Side-chain changes in a minibinder against a halobacterial DUF7344 protein

The target is a DUF7344 domain-containing protein from Halobacteria.

Target sequence: MVALNTVFDLLRKERRRYALYHLDQQEGTVPIEELTEQVARWEDDSEDEPTTEEYERVELSLHHTHLPKTANAEFIEYDAEAGEVNVRGTPAEFEAVLTIAEVLEDGGRSE

Starting binder sequence: DLYYEIQREFLRYLKYLLSLITGGGPASPDDVADDEAEAVYRRLSPRQQRRYDRAFEIFARAYLARRRAAQ

The predicted pose of the binder on its target:
């Protein structure tokens, strides 16, 4: 069962929000490498591409901390051995909250 | 009526989420005034408002269905 408190707790961390935004757009199985790339690019405010070291740091953080936490939502499954995230049966209320969070994050950035 | 009240309650949760996103610190949804929640919506661009409205409609329908099932 997905409670609103569970949803908002997952959204507390910026890196986790970025991961969730991408997972929502992809629906289904997403390799951690793809997720890492999106998160690293979003967090990097420079015009340059993230370095290999930056990708590796983001991937380790997702692997050890953030993706296991998203699995608390039960509709997200993280297969650490395969390096894959599977999103199944996303509750409509979670998807709606995530969409709204994305809108607010885009509009609330400066100032 | 009930739909409208759910909309107001949802806006309070969104203000709470916005405070988390902007680094304003942890605040309970109960600490968010109704006029503050509505102000967040008004600051959105027209395109963002349309995305918000569509997403909220989906949320409200799902919320009502789950609320009934949780009895």
């Amino acid at each position: 069962m997905v409670a609103l408190n569970t949803v908002f707790d997952l959204l507390r961390k910026e890196r986790r929000r970025y991961a969730l935004y991408h997972l929502d757009q992809q629906e289904g199985t997403v390799p951690i490498e793809e997720l890492t790339e999106q998160v690293a690019r979003w967090e990097d405010d420079s015009e340059d591409e993230p370095t290999t070291e930056e990708y590796e740091r983001v991937e380790l953080s997702l692997h050890h901390t953030h993706l296991p936490k998203t699995a608390n939502a039960e509709f997200i499954e993280y297969d650490a051995e395969a390096g894959e995230v599977n999103v199944r049966g996303t509750p409509a209320e979670f998807e709606a909250v995530l969409t709204i969070a994305e809108v607010l994050e885009d509009g609330g950035r400066s100032e | 009526d009930l739909y409208y009240e759910i909309q107001r309650e949802f806006l309070r949760y969104l203000k709470y989420l916005l405070s988390l996103i902007t680094g304003g610190g942890p605040a309970s949804p109960d600490d968010v005034a109704d006029d503050e929640a509505e102000a967040v919506y008004r600051r959105l661009s027209p395109r963002q408002q349309r995305r918000y409205d569509r997403a909220f409609e989906i949320f409200a329908r799902a919320y009502l269905a789950r609320r009934r099932a949780a009895q």

All structures and effects on binding described here are computed predictions, not measurements.

The first mutant, L44→N, ranks worse than the starting design. L44 lies in a binder loop and rests against target V103, whereas the asparagine mutant cannot be placed on the target with confidence. A polar amide is probably a poor partner for the nonpolar valine. The starting design is kept.

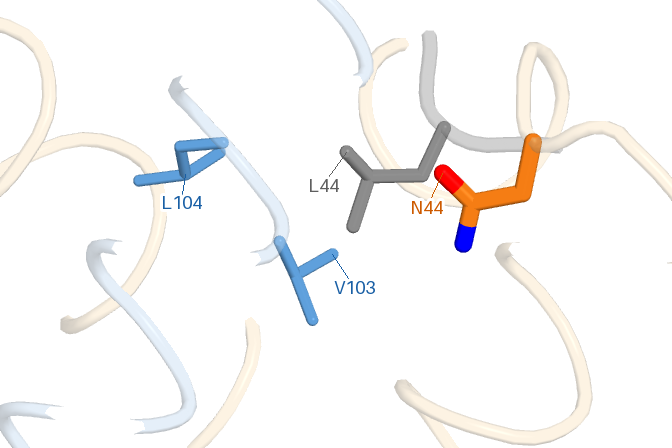
L44→N beside target V103 and L104, with the old side chain in gray, the new one in orange and target residues in blue. The close-ups each come from a single predicted structure, whose polar contacts are dashed; the text counts only contacts that most of the models share.

The double mutation Y13→D and L18→E, in binder helix 1, is predicted to improve binding greatly. Both positions keep their partners, target F8 and L104 respectively, while binder F10, L17 and I21 gain contacts with target A96, V97 and A101, and some other contacts are lost. Glutamate may lean its methylene groups on L104 while leaving its charge in water, although this comparison cannot credit either mutation alone. This mutant becomes the best design so far, on which the next is built.

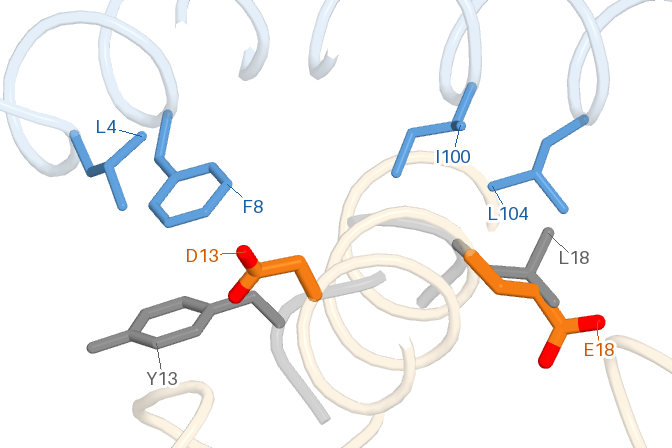
Y13→D and L18→E with target L4, F8, I100 and L104.

Combining Y16→L with E18→L is predicted to weaken binding sharply. Leucine at binder position 16 still meets target F8, but it cannot make the tyrosine's hydrogen bond to target R12. Leucine at 18 only grazes target L104. Either loss could contribute, and neither mutation is kept.

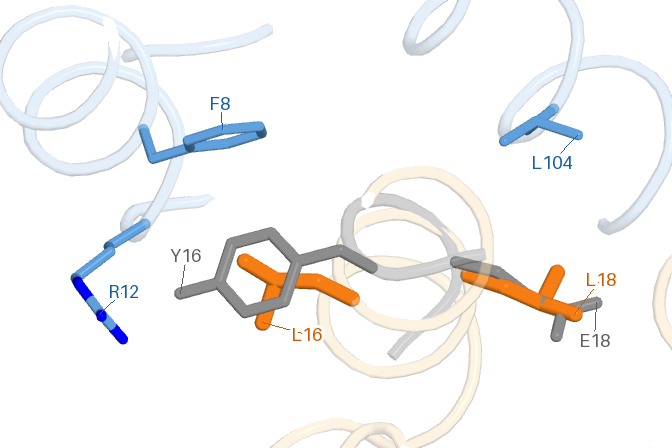
Y16→L and E18→L with target F8, R12 and L104.

The mutant carrying L20→I and I21→V ranks far worse than the best design so far. In helix 1, L20 normally touches target F8 and R12, and I21 touches target R17, A101 and L104. The mutant has no reliable docked structure. These substitutions look conservative, but moving a branch point and removing a carbon may together spoil a close fit.

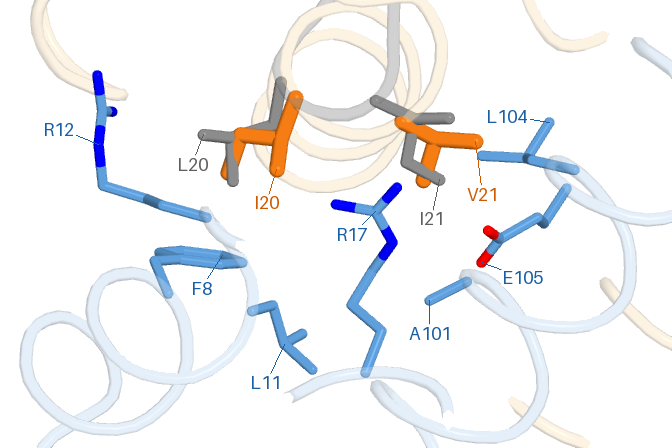
L20→I and I21→V among target F8, L11, R12, R17, A101, L104 and E105.

For L17→W, the predicted effect is strongly negative. Binder L17 sits among target F8, V97, I100 and A101, joining two helical stretches of the target. With tryptophan there, no convincing complex emerges. The indole is hydrophobic, but probably too bulky for a space that accommodates leucine.

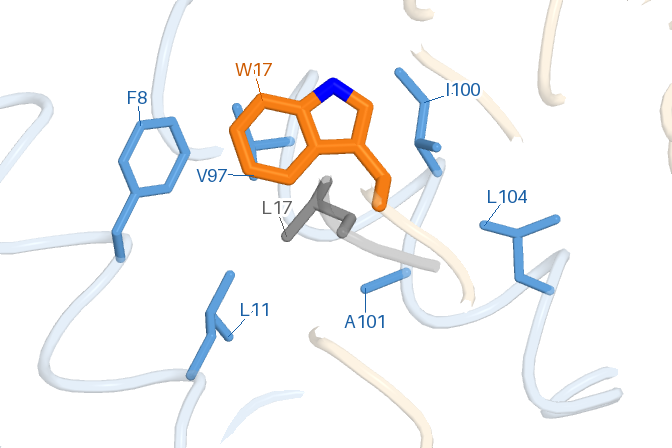
L17→W with target F8, L11, V97, I100, A101 and L104.

In binder helix 3, A55→K is predicted to impair binding severely. The alanine's methyl group lies against target A96 and T99, and the lysine mutant's position on the target is uncertain. Where helices approach this closely, there is likely little room for a long, charged side chain.

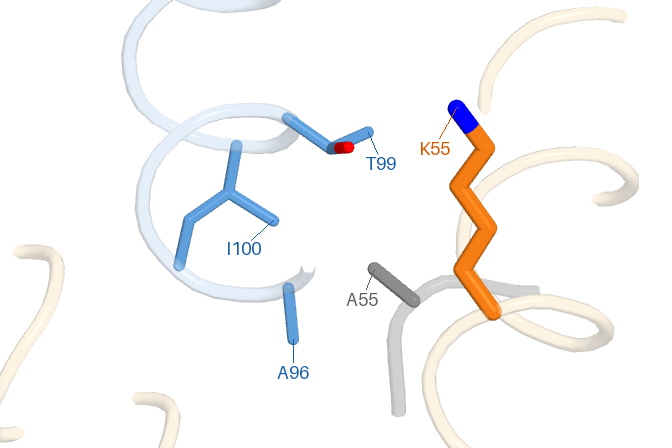
A55→K, laid onto the earlier design's pose, near target A96, T99 and I100.

With L14→K and L17→H together, the binder is predicted to bind far worse. L14 covers target I100 and L104, beside the nonpolar patch occupied by binder L17. No dependable arrangement is found for the mutant. Burying charged or polar groups here would plausibly cost them their hydration without supplying partners, though the two effects cannot be separated.

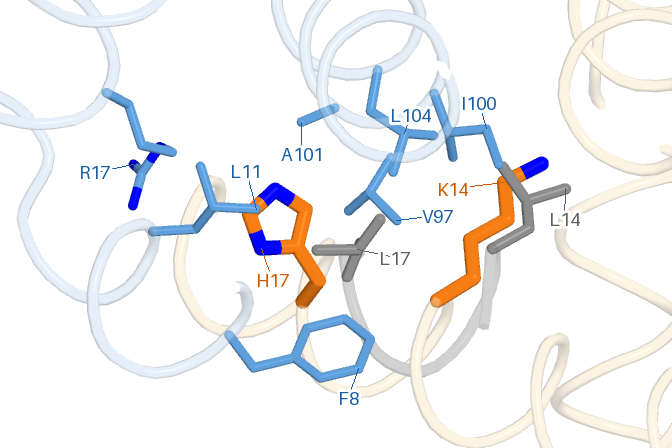
L14→K and L17→H with target F8, L11, R17, V97, I100, A101 and L104.

The single mutation Y16→W ranks far worse. Binder Y16 both leans on target F8 and hydrogen bonds to target R12, while the mutant yields no trustworthy contacts to compare. Tryptophan is larger and lacks the hydroxyl, which suggests that an aromatic ring alone is not enough at this position.

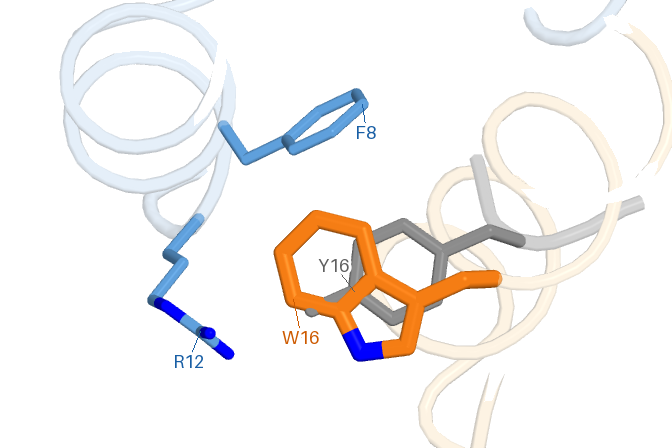
Y16→W, laid onto the earlier design's pose, beside target F8 and R12.

Q48→M is predicted to weaken binding greatly. Q48, in binder helix 3, touches target V103, and methionine might seem a natural partner for valine. Yet the mutant does not settle into a well-defined complex. The position may need a polar tip as well as a nonpolar stem.

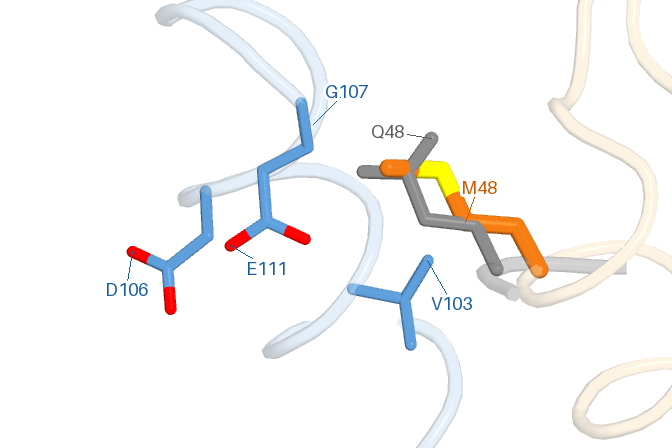
Q48→M with target V103, D106, G107 and E111.

The predicted effect of E18→W is large and negative. Binder E18 lies against target L104, and replacing it leaves the binding mode unresolved. A rigid indole may fit less easily than a flexible glutamate, or the charge itself may matter.

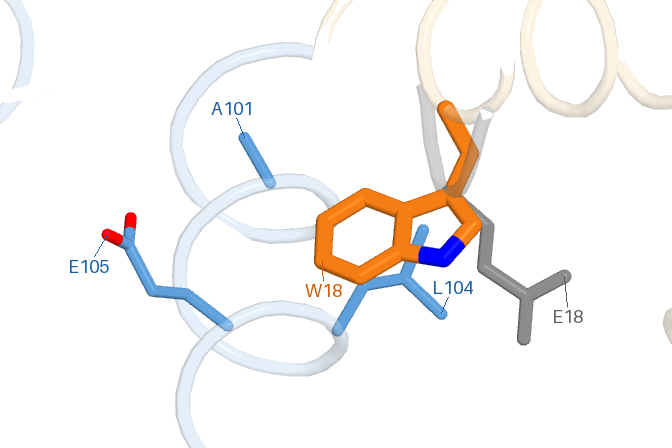
E18→W beside target A101, L104 and E105.

The pair L44→F and R51→L is predicted to bind much worse. In binder helix 3, R51 forms a salt bridge with target E102 and touches V103; leucine gives up both and meets target T99 instead. In the loop, position 44 merely trades a glancing contact with target V103 for one with L104. The lost salt bridge is a plausible cause, but this mutant does not isolate it.

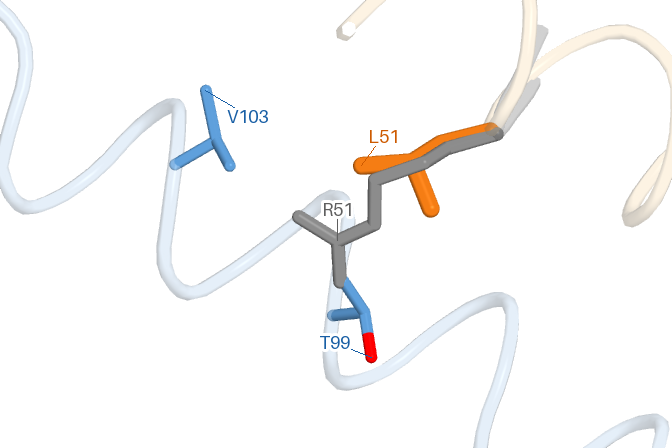
R51→L near target T99 and V103, with the old binder laid onto the new pose.

L17→G ranks far worse than the best design so far. It removes the binder side chain that reaches target F8, V97, I100 and A101, and no reliable complex is obtained. Glycine probably leaves a cavity and may also loosen helix 1. Taken with the tryptophan mutant, this points to a need for a medium-sized hydrophobic residue.

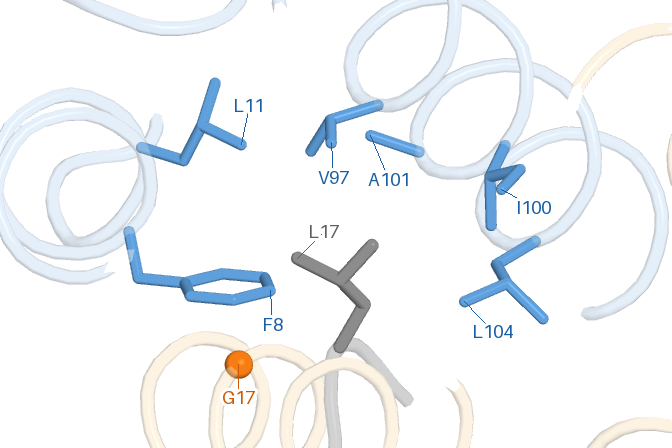
L17→G with target F8, L11, V97, I100, A101 and L104.

Making I21→V together with P26→G is predicted to impair binding heavily. Binder I21 reaches target R17, A101 and L104, whereas the loop residue P26 has no consistent partner on the target. The mutant cannot be placed with any certainty. Valine shortens the side chain and glycine frees the loop backbone, so either packing or rigidity could be at fault.

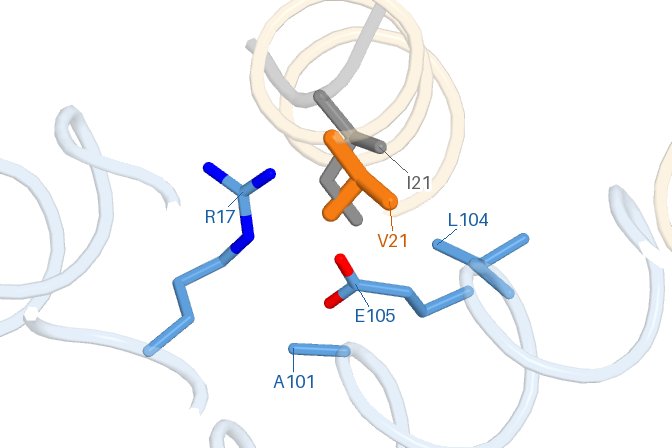
I21→V with target R17, A101, L104 and E105.

The I58→D mutant is predicted to bind far worse. I58, in binder helix 3, covers target A92, and with aspartate the docking becomes doubtful. A short carboxylate is a poor substitute for that nonpolar surface, and it might also be repelled by the neighboring target E93.

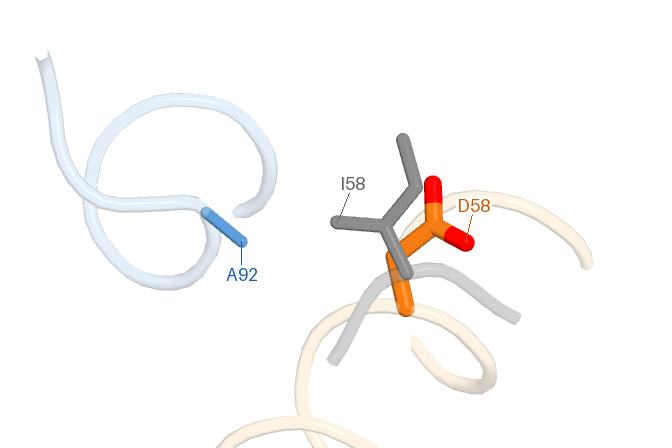
I58→D beside target A92.

A55→S has a strongly negative predicted effect. Serine keeps the contact with target A96 but meets I100 in place of T99, while binder F10 and L14 lose target A96 and I100, respectively. Even an added hydroxyl seems to disturb the packing, in keeping with the close fit inferred from lysine.

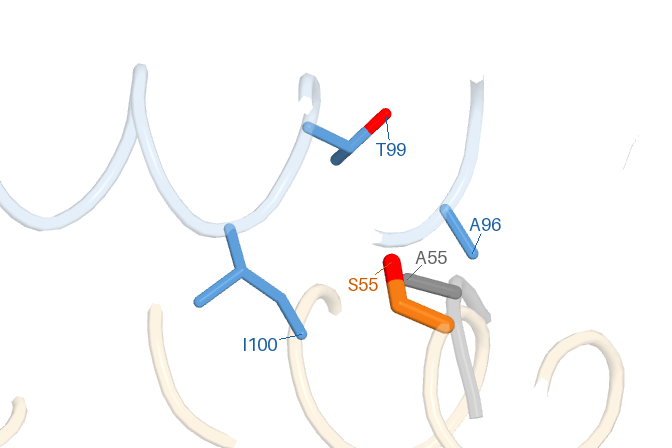
A55→S with target A96, T99 and I100.

L20→Q is predicted to weaken binding substantially. Glutamine stays against target R12 and adds a hydrogen bond to it, but both this position and binder Y16 lose contact with target F8. The new bond apparently does not make up for poorer coverage of the aromatic ring. The best design so far still carries only Y13→D and L18→E.

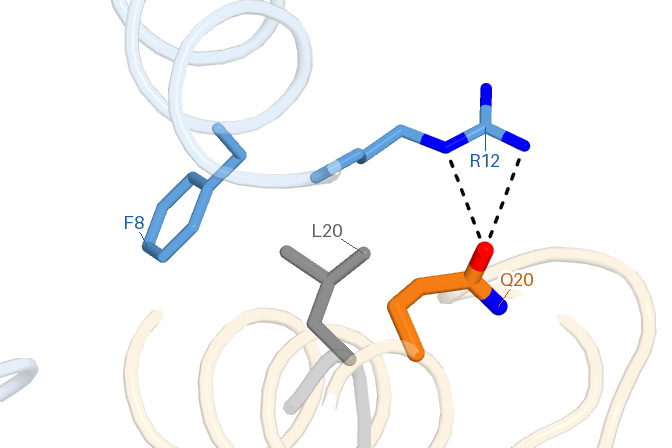
L20→Q with target F8 and R12.

Q48→R is predicted to strengthen binding. Like glutamine, arginine rests on target V103, so the contacts do not explain the gain. Its positive tip may be attracted to the acidic stretch around target D106, which would agree with the poor showing of nonpolar methionine. R48 is carried forward in the new best design so far.

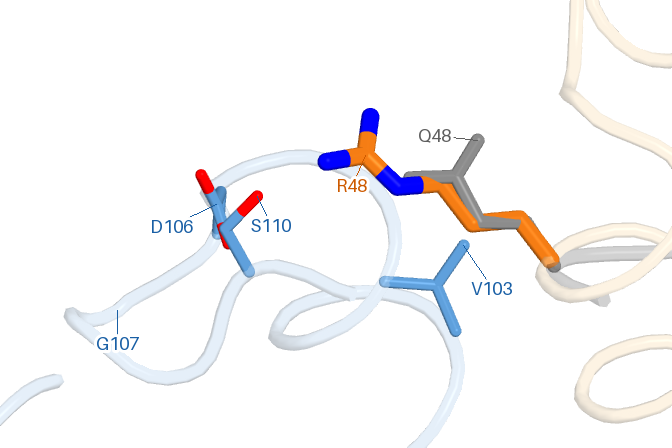
Q48→R with target V103, D106, G107 and S110.

From that design, R48→L ranks far worse. Leucine could in principle replace arginine against target V103, but the mutant has no well-supported placement. Both hydrophobic replacements at this position fare badly, reinforcing the inference that a polar or positive end matters. Arginine stays.

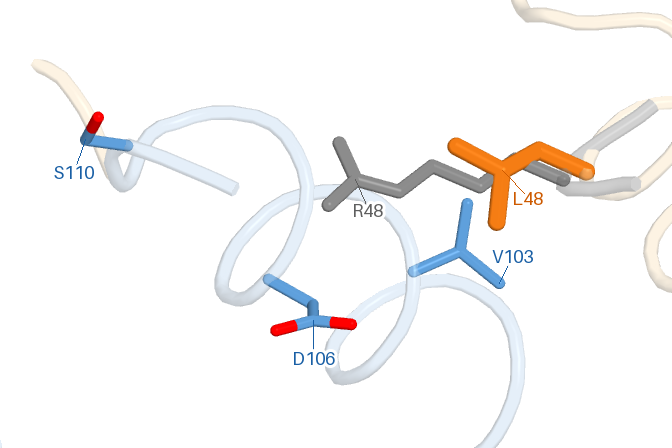
R48→L with target V103, D106 and S110.

D13→Y, which restores the starting residue, is predicted to improve binding. Aspartate touches only target F8, whereas tyrosine reaches both F8 and L4, although binder L17 loses its contact with target V97. The ring probably covers this nonpolar patch better than a carboxylate can. The mutation is kept, and it suggests that L18→E drove the gain of the earlier double mutant, with Y13→D carried along.

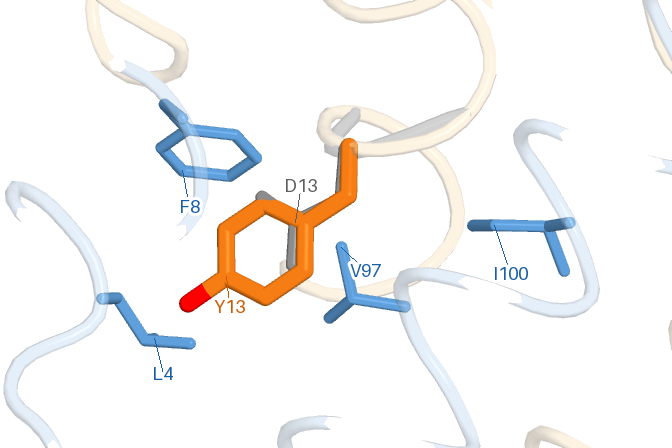
D13→Y with target L4, F8, V97 and I100.

This last mutant is the best design overall. It differs from the start only by L18→E and Q48→R, yet is predicted to bind far better.

Final binder sequence: DLYYEIQREFLRYLKYLESLITGGGPASPDDVADDEAEAVYRRLSPRRQRRYDRAFEIFARAYLARRRAAQ

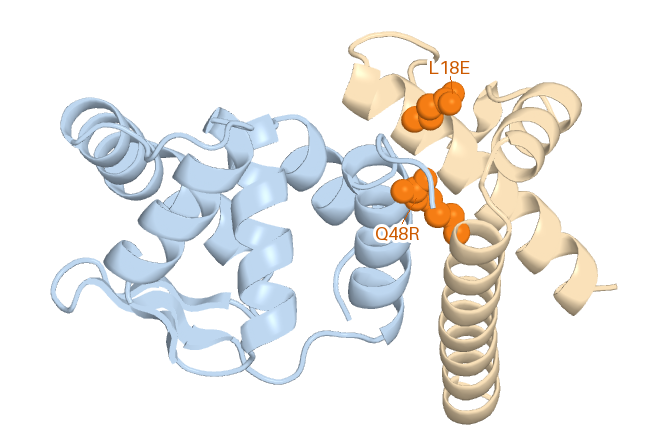
The final complex, with the target in pale blue, the binder in pale orange and side chains that differ from the start as orange spheres.

For this target, the predictions favor two binder helices laid across a largely hydrophobic surface formed by target L4, F8, A96, I100, A101, V103 and L104. On binder helix 1, F10, L14, L17, L20 and I21 supply nonpolar packing, with leucine preferred at 17 over both a much larger residue and glycine. Tyrosine suits position 13, where it spans target L4 and F8, and position 16, where it also hydrogen bonds to target R12. On binder helix 3, the favored choices are a small alanine at 55 and a hydrophobic residue at 58, with Y52 and F59 adding aromatic contacts.

Around this core, the predictions favor long, charged side chains: glutamate at binder position 18 and arginine at 48. Binder R51 is retained against target V103, and binder R47 and R66 form modelled salt bridges with target E111 and E93. The changes to avoid are polar groups in the hydrophobic core, extra bulk at binder positions 16, 17 and 55, and hydrophobic replacements at 48 and probably 18, even though both touch nonpolar target residues.